Side-chain substitutions in a minibinder against glutathione peroxidase

A cysteine in a surface loop marked the site studied on this glutathione peroxidase from Alphaproteobacteria. The binder was a 64-residue miniprotein that faced the site with two helices and their connecting loop. All structures and outcomes were computed rather than measured, so even the plausible effects on binding remain predictions.

Target sequence: MIDRRRVITAIAAGAALPLTARSVFAQAAMSRMTAYGFSFQGLKGGDIRLADFAGKPVLVVNTASLCGYTPQYAGLQELWTQFRERGLMIIGVPSNDFGAQEPGGASDIAHTAEQTYHVSFPITVKTSVKGPNAHPFYKWAAAERPADLPSWNFHKYLVGRDGHIAEAFSSRIEPTDTRVVTAVARALTA

Starting binder sequence: MSEADAAEAAILEKKARGVHKQMWELQIRREEEGQMRTPAQRAEMIRLHKRHAALLKQIHEIKQ

Co-folded model of the target and the binder:
Amino acid sequence: MIDRRRVITAIAAGAALPLTARSVFAQAAMSRMTAYGFSFQGLKGGDIRLADFAGKPVLVVNTASLCGYTPQYAGLQELWTQFRERGLMIIGVPSNDFGAQEPGGASDIAHTAEQTYHVSFPITVKTSVKGPNAHPFYKWAAAERPADLPSWNFHKYLVGRDGHIAEAFSSRIEPTDTRVVTAVARALTA
Amino acid sequence: MSEADAAEAAILEKKARGVHKQMWELQIRREEEGQMRTPAQRAEMIRLHKRHAALLKQIHEIKQ
Repeated sequence: MIDRRRVITAIAAGAALPLTARSVFAQAAMSRMTAYGFSFQGLKGGDIRLADFAGKPVLVVNTASLCGYTPQYAGLQELWTQFRERGLMIIGVPSNDFGAQEPGGASDIAHTAEQTYHVSFPITVKTSVKGPNAHPFYKWAAAERPADLPSWNFHKYLVGRDGHIAEAFSSRIEPTDTRVVTAVARALTA
Repeated sequence: MSEADAAEAAILEKKARGVHKQMWELQIRREEEGQMRTPAQRAEMIRLHKRHAALLKQIHEIKQ
């Protein structure tokens, strides 16, 4: 009786969970995380730690220098200029994942964002934003909002003041669109 | 900024918005065509990027 219980307990205790069950547990654990657990490397060095923006809404946008949507940098700068003193943070995340439209290095990225579009909000190093090698923030965001994955350059995640994704905006929604402006204004007062 | 500078900047800004729209329309067309990327579409996008950047540089220089 005791040996059968020990064998049953040892088999049950030693039994590996199936791969699908382990994936469900990992996904659930990522869903309880907030954006504050993540950081990016800055394009010009240093860390961009999301925990440093706790209590502030953060717009996280994957970017590219050679996309037809690249002029959205101007709208992102306008949006940030309008709301930065009220606490909005914008983070640009350059990526080559969509159409290979960010082939250059840090100097090319900085030239486009800073010299051409006069962006003054933080920009990260070139980062993967989709698939198994995606940055941990993007893996977390995909688990939190599986219906709202980036499908192209200039997809936008609005992280609320609680560190969870409040809204997502597809690439074809301009940063100055009423939907974006209204969502930012709401997140600032929420 | 002088009134002449403001009028010149406004003309350039209108041209830059036109180029922005052309880049947008080209990007949508590429996406709808199932990611077909012809050398001509790539060359056109590069040309539009260069034209847009030149307009923005001129506007910035006027407003400095």

In the starting model, binder helix 1 lay across target residues C67, G68, Y69 and P71 and reached W152, R172 and E174. The binder's loop met target G99, and helix 2 ran from target L66 to Y117 and H118. Each round began from the best design so far.

Round 1. The substitution L to Y at position 56, when placed in the starting design, shifted predicted binding sharply for the worse. On helix 2, L56 had rested against target Y117. The tyrosine kept that contact and reached target A74, while binder W24 gained a hydrogen bond to the backbone of target R172. These added contacts did not explain the loss, and L56 was retained.

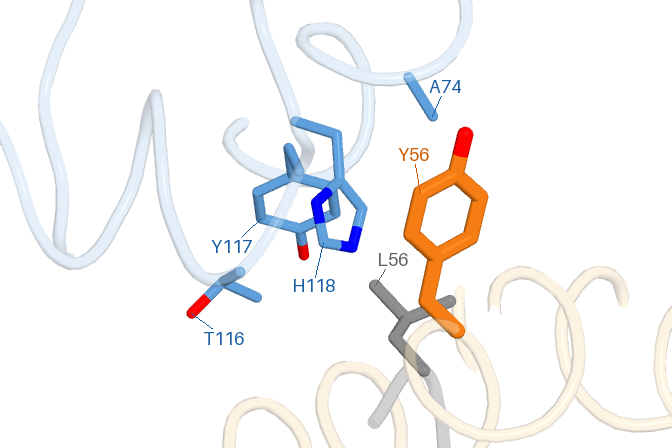
L to Y at position 56 near target A74, T116, Y117 and H118, with the old side chain gray, the new one orange and target residues blue. In every panel, a dashed line is a polar contact in that particular model; the text follows the consensus of the predictions, so the two can differ.

Round 2. Owing to M to A at position 23, W to R at position 24 and I to D at position 28, the modelled complex weakened greatly. On helix 1, M23 had covered target G68 and P71, W24 had met target Y69, Q72, R172 and E174, and I28 had touched target R172. The variant could not be placed reliably and was dropped. Removing so much nonpolar surface may have been responsible, but no single substitution could be blamed.

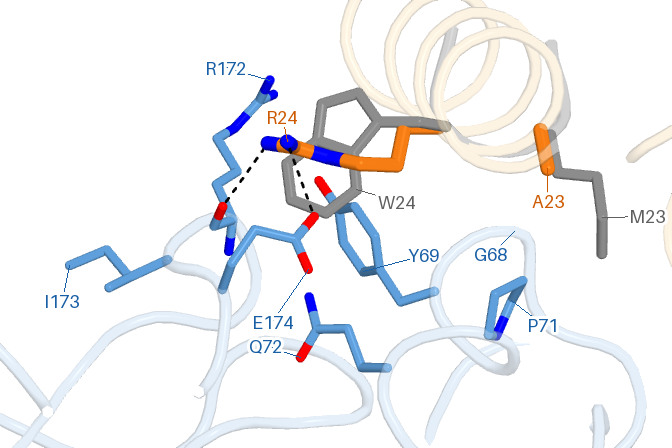
W to R at position 24 and M to A at position 23, with target G68, Y69, P71, R172 and E174.

Round 3. Put simply, R to M at position 37 was predicted to make the binder hold the target more tightly. This loop arginine had lain against target G99 and hydrogen-bonded to its backbone, whereas methionine only grazed target Q101. Binder M36 settled onto G99, and binder H20 lost its hydrogen bond to target E174. The loop may have found a better nonpolar fit, and M37 was carried forward.

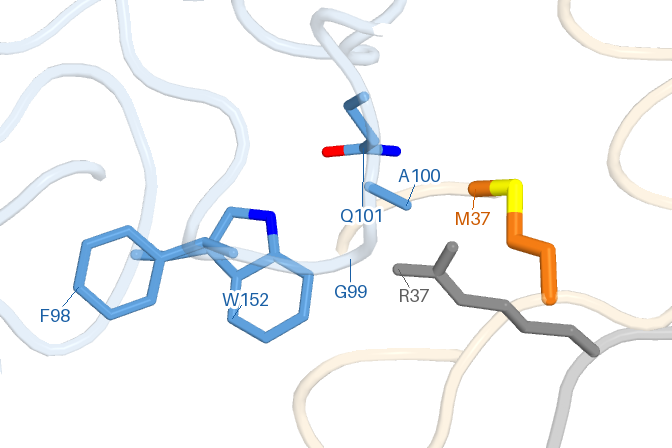
R to M at position 37, with target G99, Q101 and W152.

Round 4. The variant with Q to Y at position 27 was predicted to bind far less tightly than the best design so far. From helix 1, Q27 had nestled among target C67, G68, Y69 and W152, hydrogen-bonding to the G68 backbone and to target Q101. No dependable binding arrangement emerged with tyrosine, whose rigid ring probably could neither fit that space nor reproduce the amide's bonds. Q27 was kept.

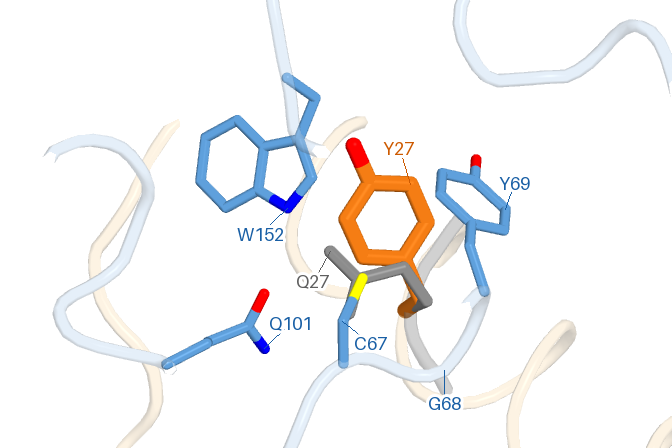
Q to Y at position 27, overlaid on the earlier design's pose, with target C67, G68, Y69, Q101 and W152.

Round 5. Together, E to M at position 31, M to N at position 37 and H to I at position 49 shifted computed binding unfavorably. On helix 1, M31 still touched target Y69 and W152 but lacked glutamate's hydrogen bond to Y69 and salt bridge to target R172. On helix 2, I49 kept target L66 but lost T70 and the bond to the C67 backbone. Binder N37 bonded to the target G99 backbone, and binder H20 again to target E174, apparently without making up the difference. The set was rejected.

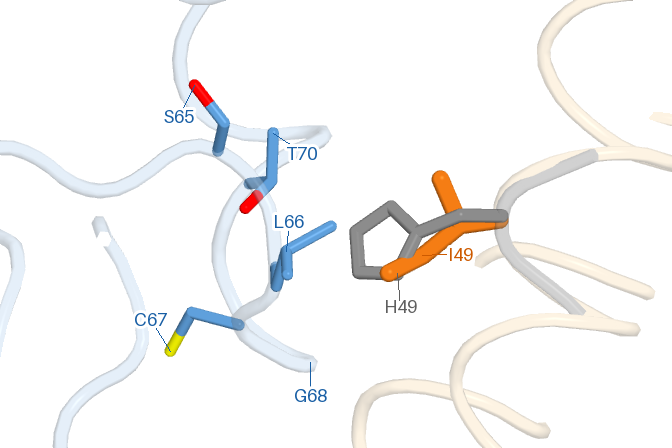
H to I at position 49, with target L66, C67 and T70.

Round 6. With M to L at position 23, Q to G at position 35 and H to Y at position 60, the predicted complex strengthened. Like their predecessors, L23 covered target G68 and P71, Y60 on helix 2 met target H118, and G35 in the loop made no lasting contact. Binder H20 regained its bond to target E174 and binder W24 touched target Q72, while binder M36 left target G99. All three substitutions were carried forward, their separate contributions unresolved.

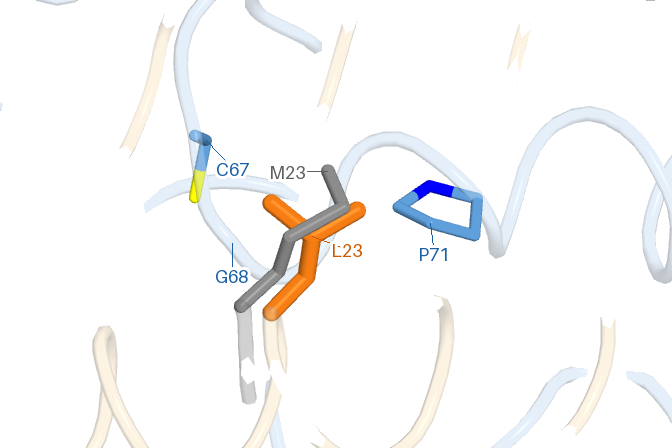
M to L at position 23, with target C67, G68 and P71.

Round 7. In the model, R to I at position 30 made the binder hold the target much more tightly. The arginine on helix 1 had leaned on target W152, while isoleucine only brushed target Q101. Binder M36 returned to target G99, and binder I28 lost contact with target Y69. These changes did not account for so large a gain, although removing a positive charge from the helix facing target R172 may have helped. I30 was adopted.

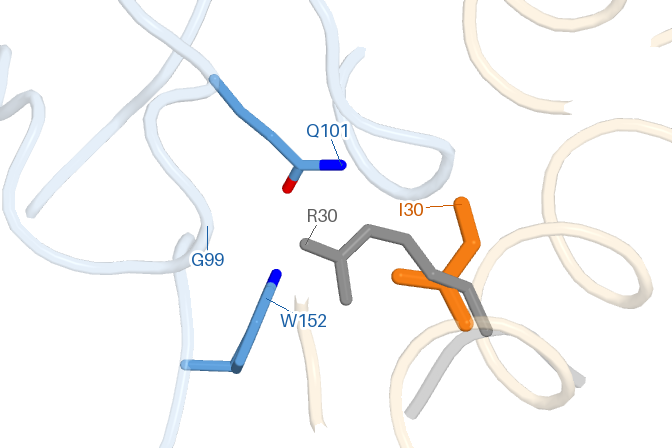
R to I at position 30, with target G99, Q101 and W152.

Round 8. The variant with H to K at position 20 was expected to bind about as tightly as the best design so far. Both side chains reached from helix 1 to target P71, and lysine replaced the hydrogen bond to target E174 with a salt bridge. The cost of shedding water may have offset the charge pairing. H20 stayed.

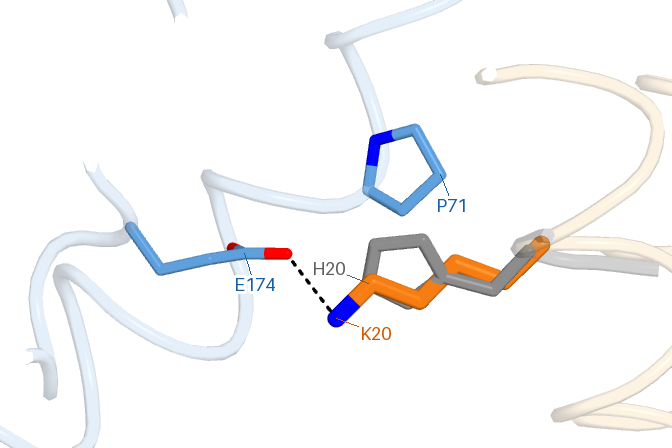
H to K at position 20, with target P71 and E174.

Round 9. When placed in the best design so far, E to W at position 31, H to N at position 49 and H to I at position 52 shifted predicted binding unfavorably. W31 kept target W152 but lost Y69 and R172. N49 preserved the bond to the target C67 backbone but left L66 and T70. On helix 2, I52 kept target P71 but gave up both packing and a hydrogen bond with Y117. Any of these losses could have mattered, and the set was discarded.

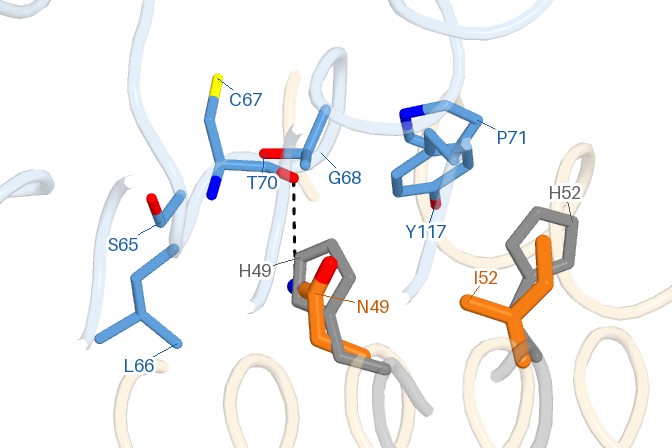
H to N at position 49 and H to I at position 52, with target L66, C67, T70, P71 and Y117.

Round 10. After M to Q at position 36, the modelled complex remained about as stable as before. The loop methionine had rested on target G99, whereas glutamine found no consistent partner. That contact therefore seemed to contribute little, though it had accompanied earlier gains. M36 was left in place.

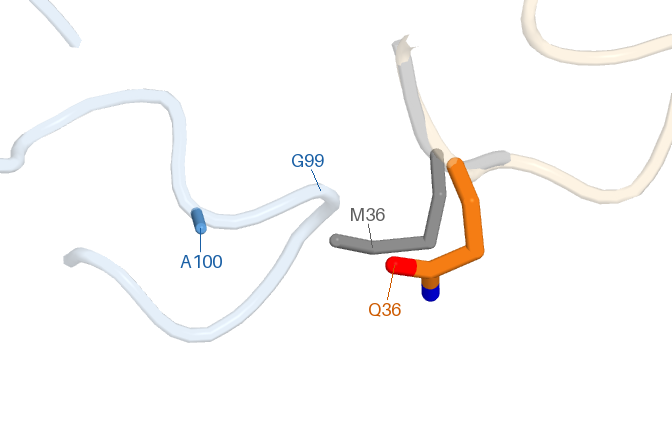
M to Q at position 36, with target G99 and A100.

Round 11. Put simply, W to R at position 24 left the predicted hold on the target about the same. Tryptophan had spread over target Y69, R172 and E174. Arginine lost Y69 but lay along R172, bonded to its backbone and formed a salt bridge with E174, apparently trading ring packing for polar contacts. This suggested that R24 alone had not caused the loss in round 2, although the surrounding sequence differed. W24 was retained.

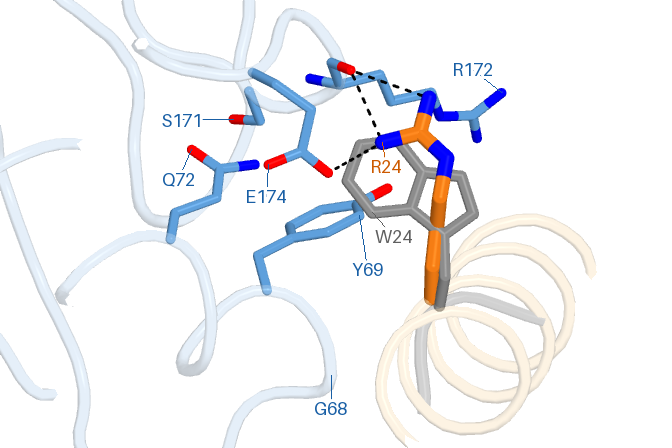
W to R at position 24, with target Y69, R172 and E174.

Round 12. The variant with I to L at position 28 was computed to bind about as tightly as the best design so far. Both isomers lay against target R172, suggesting that the branching of this nonpolar side chain mattered little. I28 was kept.

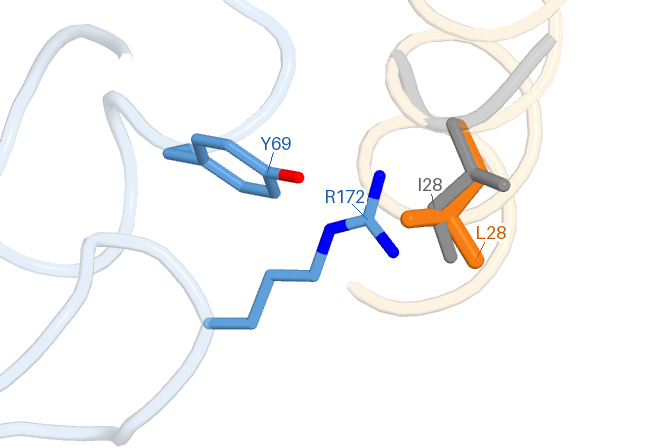
I to L at position 28, with target Y69 and R172.

Round 13. Together, I to Q at position 28, M to I at position 45 and A to L at position 53 shifted predicted binding far in the unfavorable direction. Q28 hydrogen-bonded to target Y69 and R172, while binder E31 lost its salt bridge to R172, possibly through competition. On helix 2, I45 kept target L66 and C67 but lost G68, and L53 pressed on target T116, which alanine had only skimmed. Binder W24 and M36 also left target E174 and G99, respectively. The cause was not isolated, and none of the three was kept.

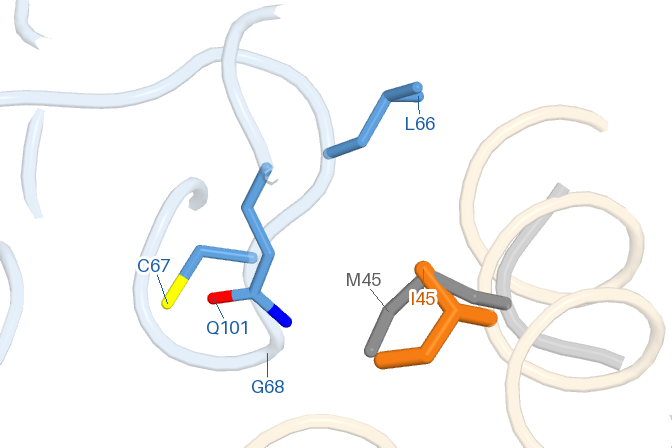
M to I at position 45, with target L66, C67 and G68.

Round 14. Owing to L to S at position 23, W to H at position 24 and Q to V at position 27, the computed complex weakened severely. The original residues had covered target C67, G68, Y69 and P71 and their surroundings, and the variant had no trustworthy placement. Valine's inability to form the Q27 hydrogen bonds was a plausible cause, consistent with round 4, but the smaller residues at 23 and 24 could also have contributed. The variant was dropped.

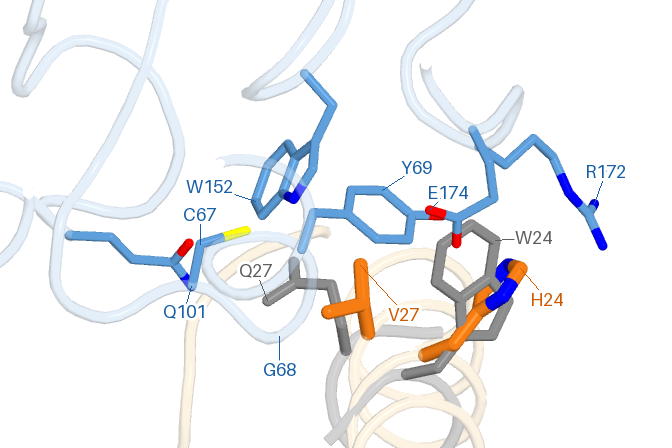
Q to V at position 27 and W to H at position 24, with target G68, Y69, Q101, W152 and R172.

Round 15. In the model, M to F at position 37 left the binder holding the target much as before. By this stage M37 lay against target L66, and phenylalanine kept that contact while adding target Q101. The loop seemed to accommodate either nonpolar side chain, and M37 remained.

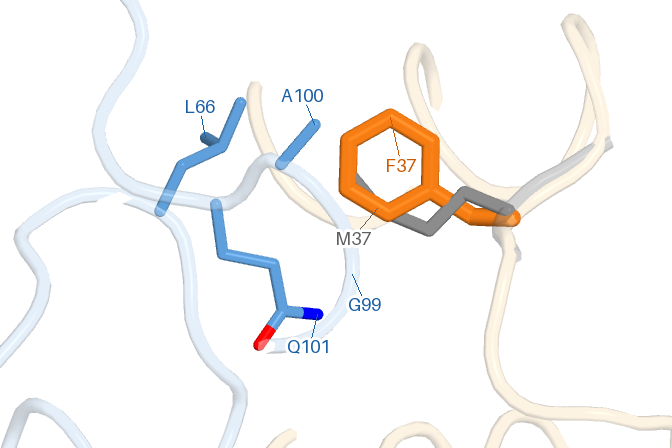
M to F at position 37, with target L66 and Q101.

Round 16. The variant with E to D at position 31 had about the same predicted affinity as the best design so far. The shorter aspartate gave up packing against target Y69 and W152 but preserved the hydrogen bond to Y69 and the salt bridge to target R172. The carboxylate thus appeared to matter more than chain length. E31 was retained.

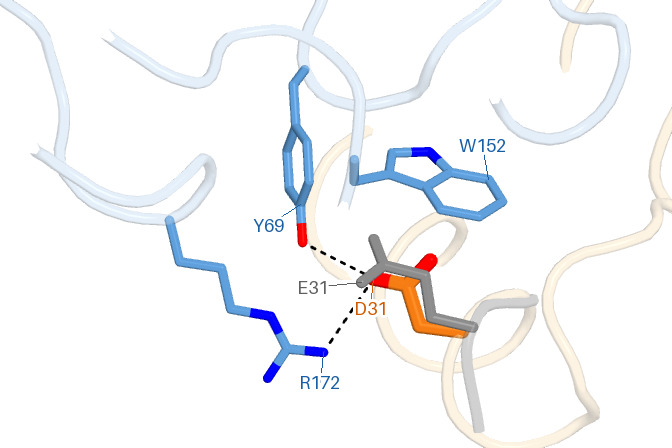
E to D at position 31, with target Y69, W152 and R172.

Round 17. The substitution L to I at position 56, when placed in the best design so far, left predicted binding roughly where it was. Leucine had sat against target Y117, while isoleucine only grazed it and T116. Taken with round 1, this suggested that the position tolerated looser contact better than a bulky polar ring. L56 stayed.

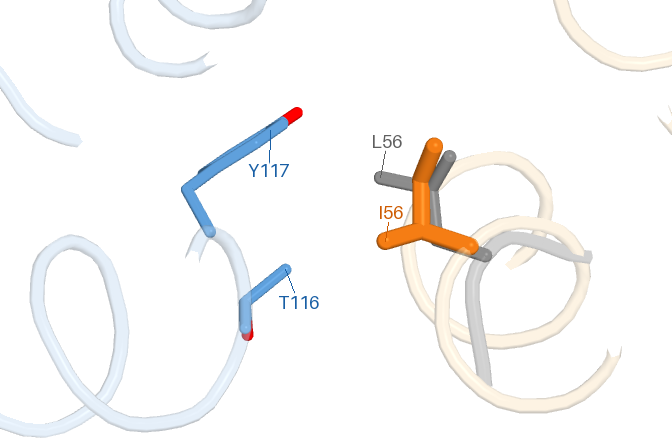
L to I at position 56, with target T116 and Y117.

Round 18. With I to M at position 46, the modelled complex stayed about as strong as before. Methionine on helix 2 turned a glancing contact with target L66 into a fuller one, perhaps offset by the cost of ordering a flexible side chain. I46 was kept.

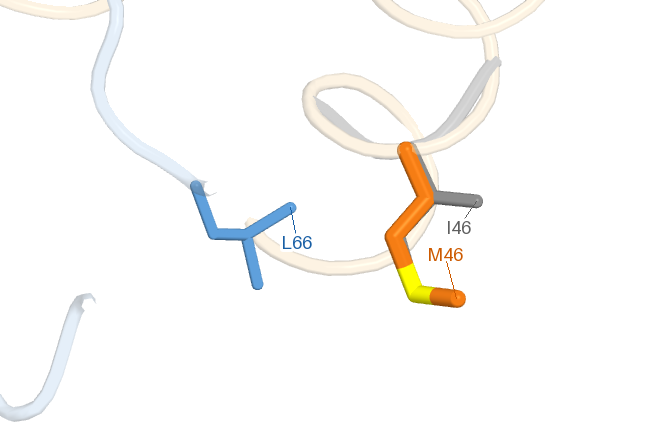
I to M at position 46, with target L66.

The best design overall came from round 7 and was predicted to bind far better than the start. It carried M to L at position 23, R to I at position 30, Q to G at position 35, R to M at position 37 and H to Y at position 60, and its interface was modelled with confidence.

Final binder sequence: MSEADAAEAAILEKKARGVHKQLWELQIRIEEEGGMMTPAQRAEMIRLHKRHAALLKQIYEIKQ

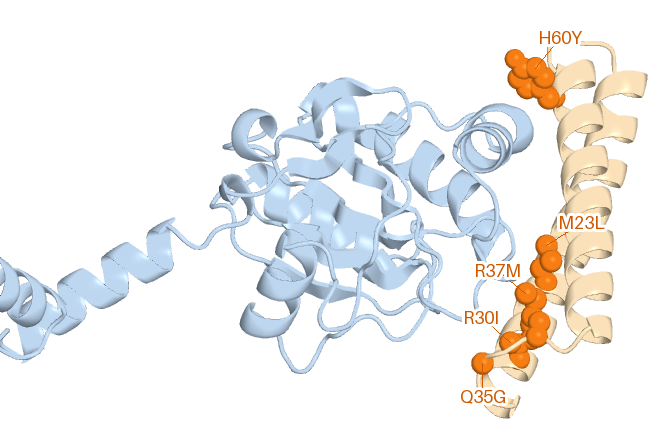
The whole final complex, with the target pale blue, the binder pale orange and side chains that differ from the start as orange spheres.

Overall, the predictions favored a binder that hydrogen-bonded to the target backbone at C67 and G68 and surrounded those bonds with nonpolar packing. Binder Q27 and H49 supplied the bonds, flanked by L23 and M45. An acidic residue at position 31 paired with target Y69 and R172, and binder H52 bonded to target Y117, although the evidence for positions 23, 45, 49 and 52 came only from combined substitutions. The clearest predicted gains came from nonpolar residues in place of arginine at positions 30 and 37.

The predictions allowed H or K at binder position 20, W or R at 24, I or L at 28 and 56, M or Q at 36, M or F at 37, and I or M at 46. They disfavored tyrosine at 27 or 56, combinations that stripped nonpolar surface from 23 and 24, and combinations that broke the salt bridge from position 31 to target R172.